Changing a minibinder against a DUF3168 domain-containing protein

The target was a DUF3168 domain-containing protein from Sphingosinicellaceae.

Target sequence: MRPLGNHIHAAILRAIGDSGAFDATDREKPTLTVESMQSTDWASATFIGATHDFNLRITGSRHSVAAALCLLVGNLPDRNIPIAGHIVAEVAVIPGTQYTIGNDMIANSLTVNVLTIMD

Starting minibinder sequence: MNKDLKIPFSFETLKGEVDLFVTEEEGIRFFVRSIREAKSSEEREIYLKGLSRFMRARREALQ

This is the structural model for those sequences.
């Protein structure tokens, strides 16, 4: 997959990656995989924007995955994500299924759903 | 979606507590206007956070 510039997707992914939940240099932190990203036009009576879904997978030890989910659920929804020309109106973190990869390794799916409003 | 549903919502500003009882559209309009008119980055952050929490309150009201 060759990404073309979507500054909204890039800003949101950067906020997820810089959340404190992930650090590729820290063996005590899990790995983040982006499985898919999609956007759907959104409108209200007054506003135009988009809903963005990020389908993600977090892989690591049970402890590292639990800690990362806790940070994301607790902190990401209230984080300011500056995006030029847009207001981030809502960030929802929705954990999905958990499954075992090996004896000491698990994966947890999650969805990050974001509403942006053109400003 | 129930466009007529009114959502109770309260939050703190630099000038004190604000209480709303508004539809989704009315709430979004209030917060977007407040973000645009904010006089400092601190005030802007308050209204940005307020909008996010209002949208969560709306989601919870709709279940």
């Amino acid at each position: 997959m060759r990404p073309l510039g979507n500054h909204i997707h890039a800003a949101i992914l950067r906020a997820i990656g810089d959340s404190g939940a992930f650090d590729a240099t820290d063996r005590e932190k899990p790995t983040l995989t982006v499985e898919s990203m999609q956007s759907t036009d959104w409108a209200s009576a007054t506003f135009i924007g988009a809903t963005h879904d990020f389908n993600l997978r977090i892989t690591g030890s049970r402890h590292s995955v639990a800690a990362a989910l806790c940070l994301l659920v607790g902190n990401l929804p209230d984080r300011n994500i500056p995006i030029a020309g847009h207001i981030v109106a809502e960030v929802a973190v929705i954990p999905g299924t958990q499954y075992t990869i090996g004896n000491d390794m698990i994966a947890n799916s999650l969805t990050v759903n974001v509403l942006t409003i053109m400003d | 979606m129930n466009k007529d549903l009114k959502i109770p919502f309260s939050f703190e500003t630099l000038k004190g507590e604000v209480d709303l009882f508004v539809t989704e559209e009315e709430g979004i309009r209030f917060f977007v206007r407040s973000i645009r008119e904010a006089k400092s980055s601190e005030e802007r952050e308050i209204y940005l956070k307020g909008l996010s929490r209002f949208m969560r309150a709306r989601r919870e009201a709709l279940q």

Every structure and every effect on binding described here was computed, and none was measured.

The first variant, R36→G, was predicted to be very harmful. In the starting design, R36 sat in the binder's first helix and formed a salt bridge with D119, the target's last residue. With glycine there, the binder could not be placed reliably on the target. Glycine has no side chain to offer the carboxylate, and its flexible backbone also tends to destabilize a helix, so either effect could have contributed. The starting design remained the running best.

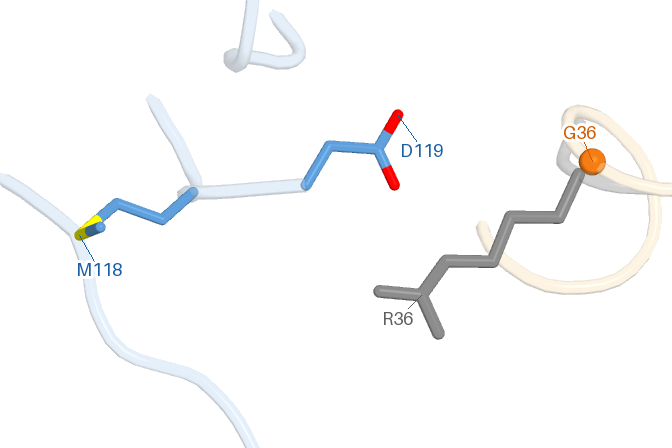
R36→G is shown near target M118 and D119, with the old side chain in gray, the new residue in orange and the target's residues in blue. Only one of the repeated predictions is pictured each time, with dashes for its possible hydrogen bonds; the description keeps to bonds found in a majority of the models.

With E25→P, the modelled interface deteriorated sharply. E25, earlier in the same helix, had hydrogen-bonded to target S44 and T46 and to the backbone of A45 and T46, while also resting against A45. A carboxylate suits a loop like this, which presents both hydroxyls and backbone amides. Proline cannot accept those bonds through its side chain and may also strain the helix, and the variant had no well-defined binding mode.

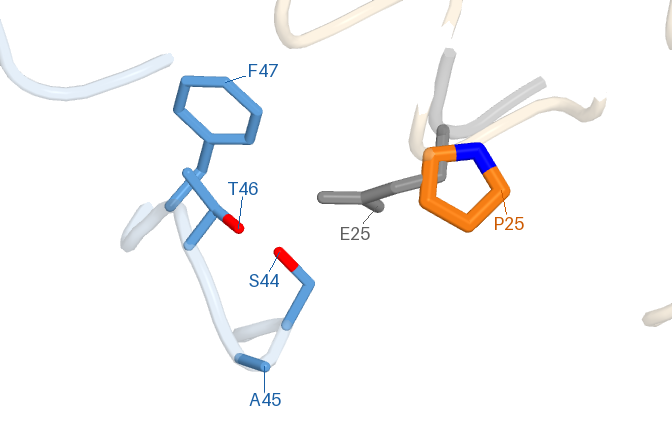
E25→P is shown beside target S44, A45, T46 and F47.

I28→W was expected to reduce affinity greatly. I28, about a turn along the first helix, had packed against the target's aromatic W42 and F47. The tryptophan variant bound in a different orientation, with W28 lying against target D78, R79, N80 and V88 and hydrogen-bonding to the V88 backbone. The rigid indole was probably too bulky for the original site, and its new contacts belonged to an arrangement that fared much worse.

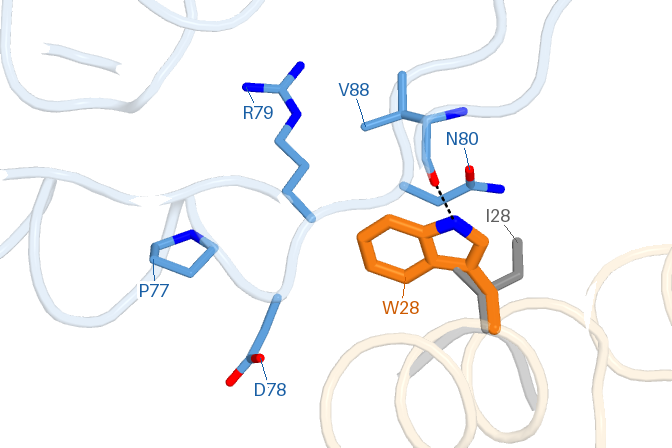
I28→W is shown with target P77, D78, R79, N80 and V88, with the old binder laid onto the new pose.

In the binder's second helix, M55→R brought a large predicted loss. M55 had packed against target E90, so a positive charge here might have seemed a natural partner. Yet the arginine variant found no convincing position on the target. E90 lies on a strand with A89 next to it and L115 nearby, and I would infer that this partly nonpolar surface suited an uncharged side chain better than a guanidinium group.

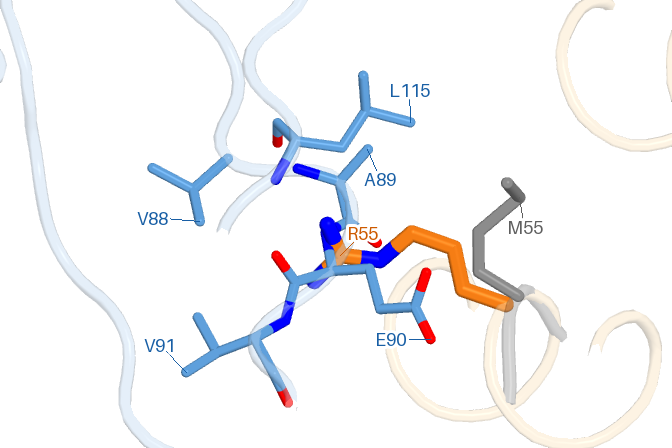
M55→R is shown near target V88, A89, E90, V91 and L115, with the variant laid onto the earlier design's pose.

M55→K was also predicted to do severe harm. Lysine is closer to methionine in shape, being slender and unbranched, but the packing against target E90 again gave way to an uncertain placement of the whole binder. This suggested that the problem lay more with charge than with arginine's size. Stripping water from a charged group is costly unless it finds a well-positioned partner, and E90 already had a salt bridge from binder R59.

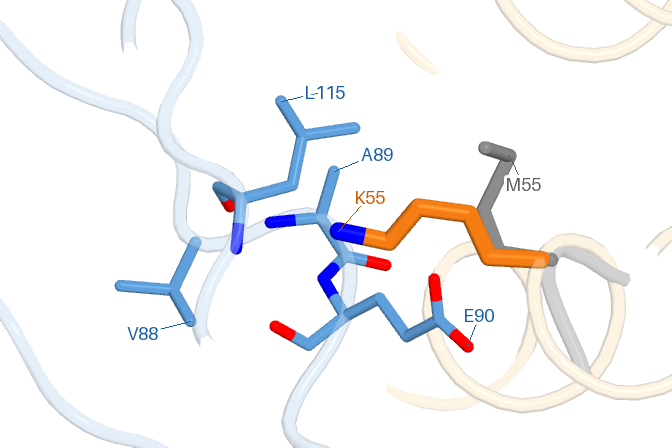
M55→K is shown near target V88, A89, E90 and L115, with the variant laid onto the earlier design's pose.

The modelled interface deteriorated markedly with I28→V. Valine kept the contact with target F47 but no longer reached W42. It is only a methylene shorter than isoleucine and has the same branched, nonpolar character, so the size of the loss suggested that the position needed enough length to engage both aromatic rings.

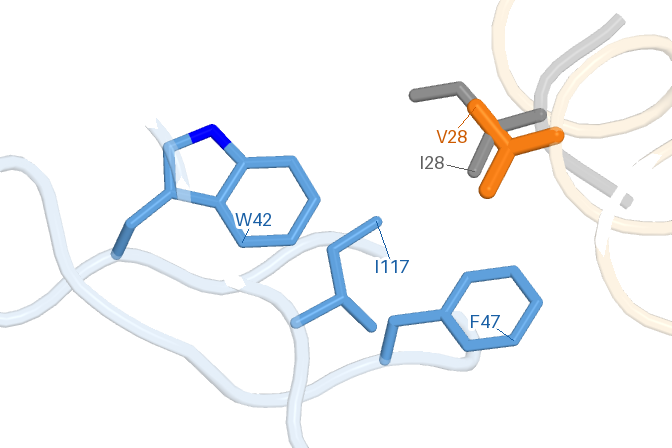
I28→V is shown with target W42, F47 and I117.

E25→L was expected to weaken binding substantially. Leucine could not reproduce the glutamate's hydrogen bonds to the target loop from S44 to T46, and no dependable complex emerged. Because leucine is comfortable in a helix, backbone strain from proline was unlikely to be the whole story at this position. The loss of the polar anchor was the simpler explanation for both variants.

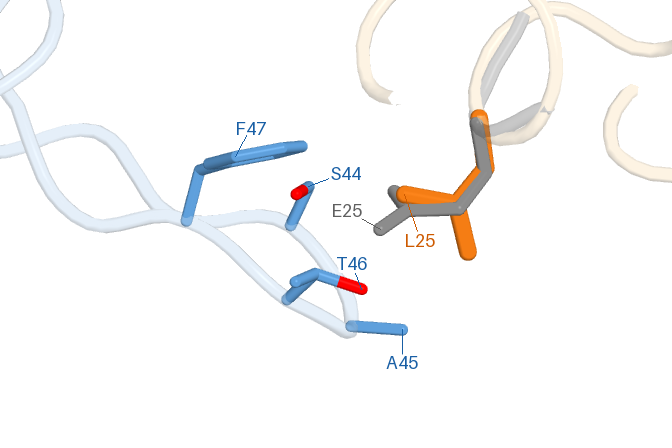
E25→L is shown near target S44, A45, T46 and F47, with the variant laid onto the earlier design's pose.

A large predicted loss followed from I28→E. The change put a carboxylate where isoleucine had lain against target W42 and F47, and the binder's position became uncertain. Aromatic faces offer little compensation to a negative charge taken out of water, so this patch appeared to need nonpolar character as well as suitable size.

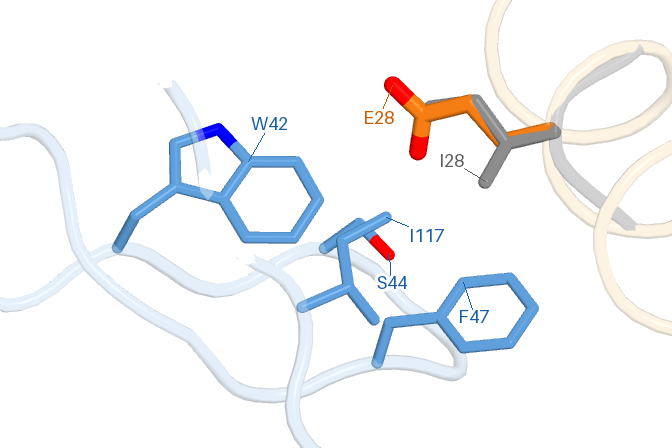
I28→E is shown near target W42, S44, F47 and I117, with the variant laid onto the earlier design's pose.

K49→A was predicted to be harmful, though less so than the preceding changes. K49, in the second helix, had only grazed target D78, and alanine made no consistent contact with the target. The lysine may have supplied a little surface contact or some loose attraction to the aspartate, but such a marginal interaction explained the loss only weakly. The starting design was still the running best.

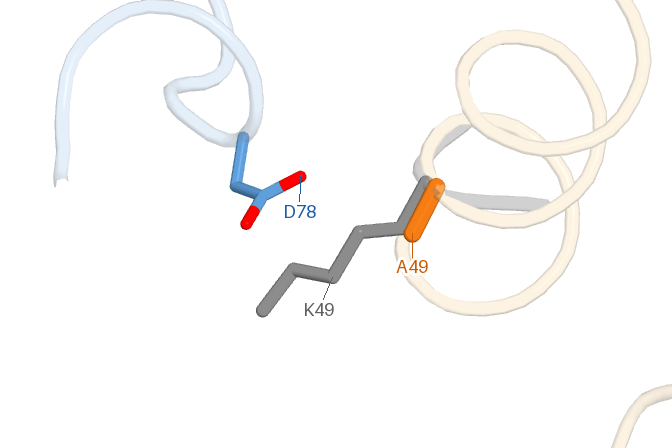
K49→A is shown with target D78.

K49→L was predicted to be helpful. Where lysine had just brushed target D78, leucine packed against it. A nonpolar side chain beside an aspartate can seem odd, but it can rest on the residue's carbon atoms while leaving the carboxylate to other partners, and binder R53 and R56 already provided salt bridges to D78. Taken with the alanine result, this suggested that close packing mattered more at position 49 than positive charge. The variant became the running best, and L49 was carried forward.

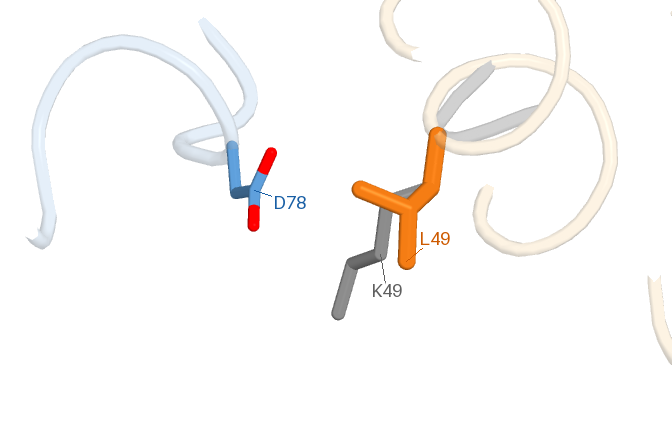
K49→L is shown with target D78.

On that background, R56→K was expected to reduce affinity sharply. R56, in the second helix, had formed a salt bridge with target D78, whereas lysine lost that bridge and made only glancing contact with E90. The charge was the same, so the difference probably came from geometry. Arginine reaches farther and spreads its hydrogen-bond donors over a flat group that pairs well with a carboxylate.

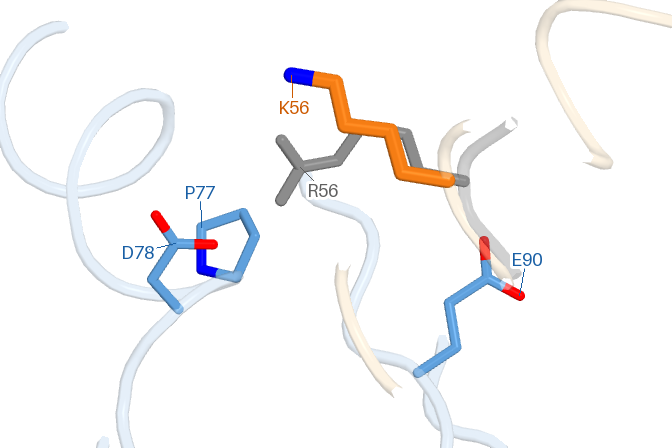
R56→K is shown with target P77, D78 and E90.

R36→Q was predicted to be harmless, with no clear gain over the running best. The salt bridge to target D119 became a hydrogen bond from the glutamine amide. A positive charge therefore seemed dispensable here. Unlike glycine, glutamine both supports a helix and offers a polar partner to D119, and these variants did not separate the two contributions. The running best kept R36.

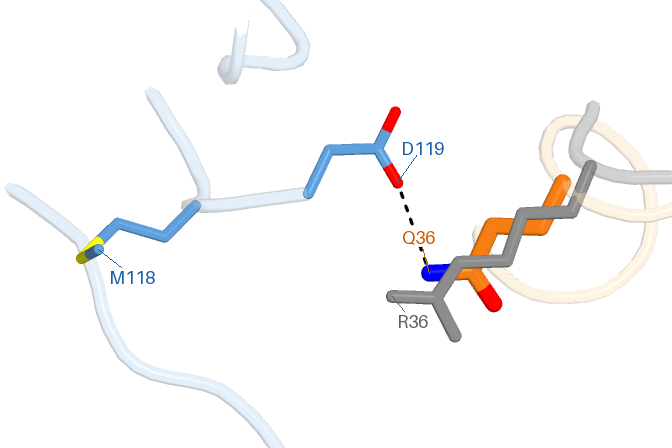
R36→Q is shown with target M118 and D119.

The modelled interface improved with I28→M. Methionine preserved the packing against target W42 and F47 and extended it to I117, although binder E25 lost its hydrogen bond to the A45 backbone. A long, flexible, nonpolar side chain apparently fitted where valine had been too short, tryptophan too bulky and glutamate too polar. This variant, carrying both M28 and L49, became the running best.

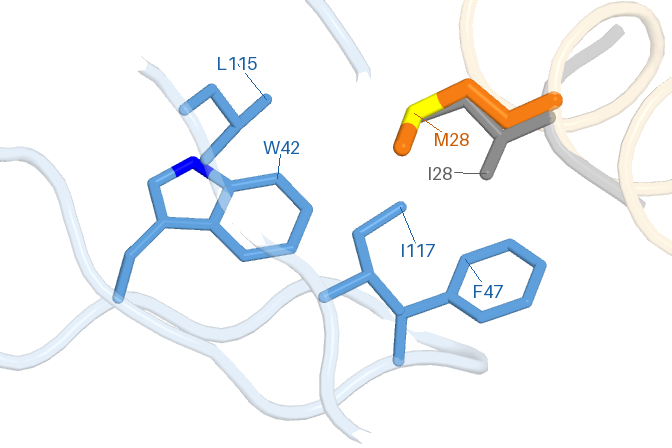
I28→M is shown with target W42, F47, L115 and I117.

M55→E was predicted to be strongly harmful. It replaced the methionine packed against target E90 with a like charge, and the binder no longer settled in a reliable position. Repulsion may have contributed, but arginine and lysine had also fared badly here. The explanation that covered all of them was that this site favored uncharged packing over a charge of either sign.

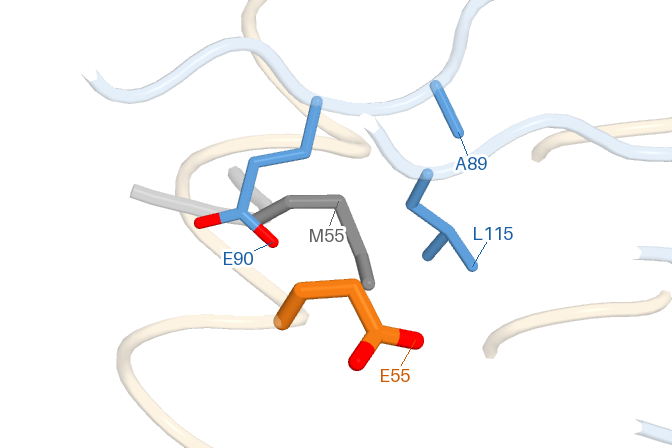
M55→E is shown near target A89, E90 and L115.

V32→I left predicted affinity essentially unchanged. V32, in the first helix, had packed against target F47 and I87, and isoleucine kept those contacts while also reaching I117. There was evidently room for the extra carbon in the model, but the added contact brought no clear benefit, perhaps because binder M28 already covered I117. V32 was retained.

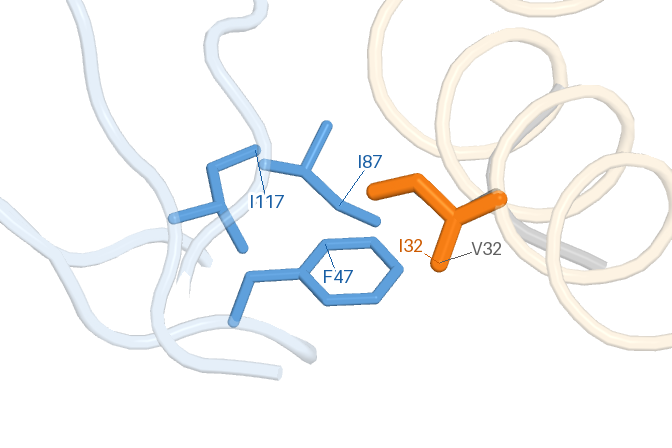
V32→I is shown with target F47, I87 and I117.

R58→Y made little difference to the modelled interface overall. In the running best, R58 of the second helix formed a salt bridge with target E90, while tyrosine had no lasting contact with the target. Elsewhere, binder R56 gained packing against target P77, and binder R59 lost a hydrogen bond to target N113. The R58 bridge thus appeared expendable, possibly because R59 also paired with E90 or because the new packing offset the losses. The change was not carried forward.

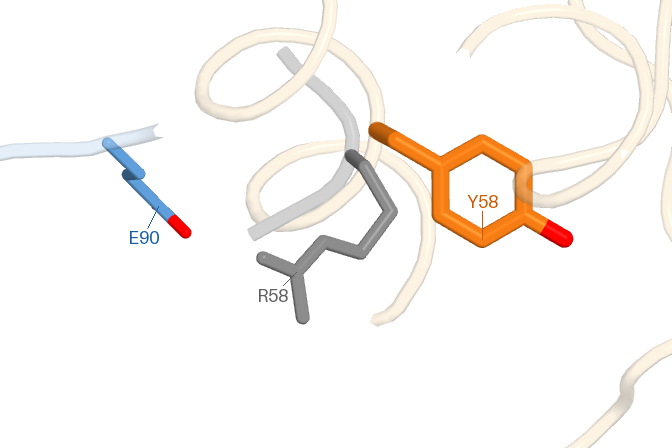
R58→Y is shown with target E90.

The best design overall was I28→M + K49→L, which had a confidently modelled interface and was expected to bind more strongly than the starting design.

Final sequence: MNKDLKIPFSFETLKGEVDLFVTEEEGMRFFVRSIREAKSSEEREIYLLGLSRFMRARREALQ

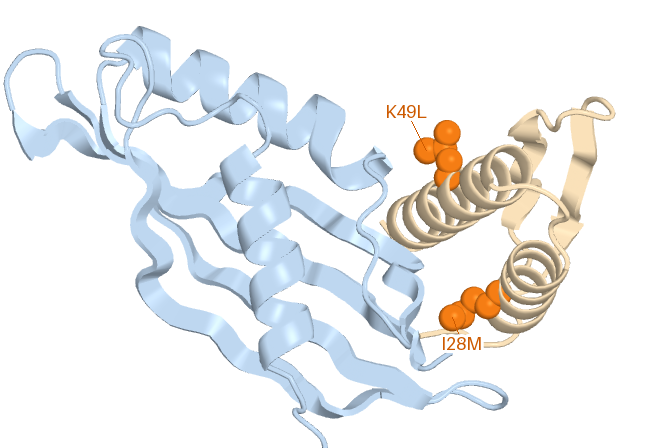
The whole final complex is shown with the target in pale blue, the binder in pale orange and the side chains of M28 and L49 as orange spheres.

Along the binder's first helix, the predictions favored a polar anchor next to well-fitted nonpolar packing. Position 25 did best as glutamate, hydrogen-bonded to the target loop at S44 and T46, and tolerated neither proline nor leucine. Position 28 favored a long, flexible, nonpolar side chain against target W42, F47 and I117, with methionine the best of those tried and shorter, much bulkier or charged residues to be avoided. Position 32 accepted valine or isoleucine against target F47 and I87, and position 36 accepted arginine or glutamine opposite target D119, but not glycine.

Along the second helix, the predictions favored leucine at 49 packed against target D78, arginine rather than lysine at 56 to bridge to that aspartate, and methionine rather than any of the charged residues tried at 55, beside target E90. The salt bridge from binder R58 was dispensable. Binder R29, I35, L51, S52, R53 and R59 also contacted the target, but were never varied, so their individual importance remained unknown. The target's acidic residues were not a general invitation to add positive charge: the modelled interface favored arginine where it could form a well-placed salt bridge, with uncharged packing alongside.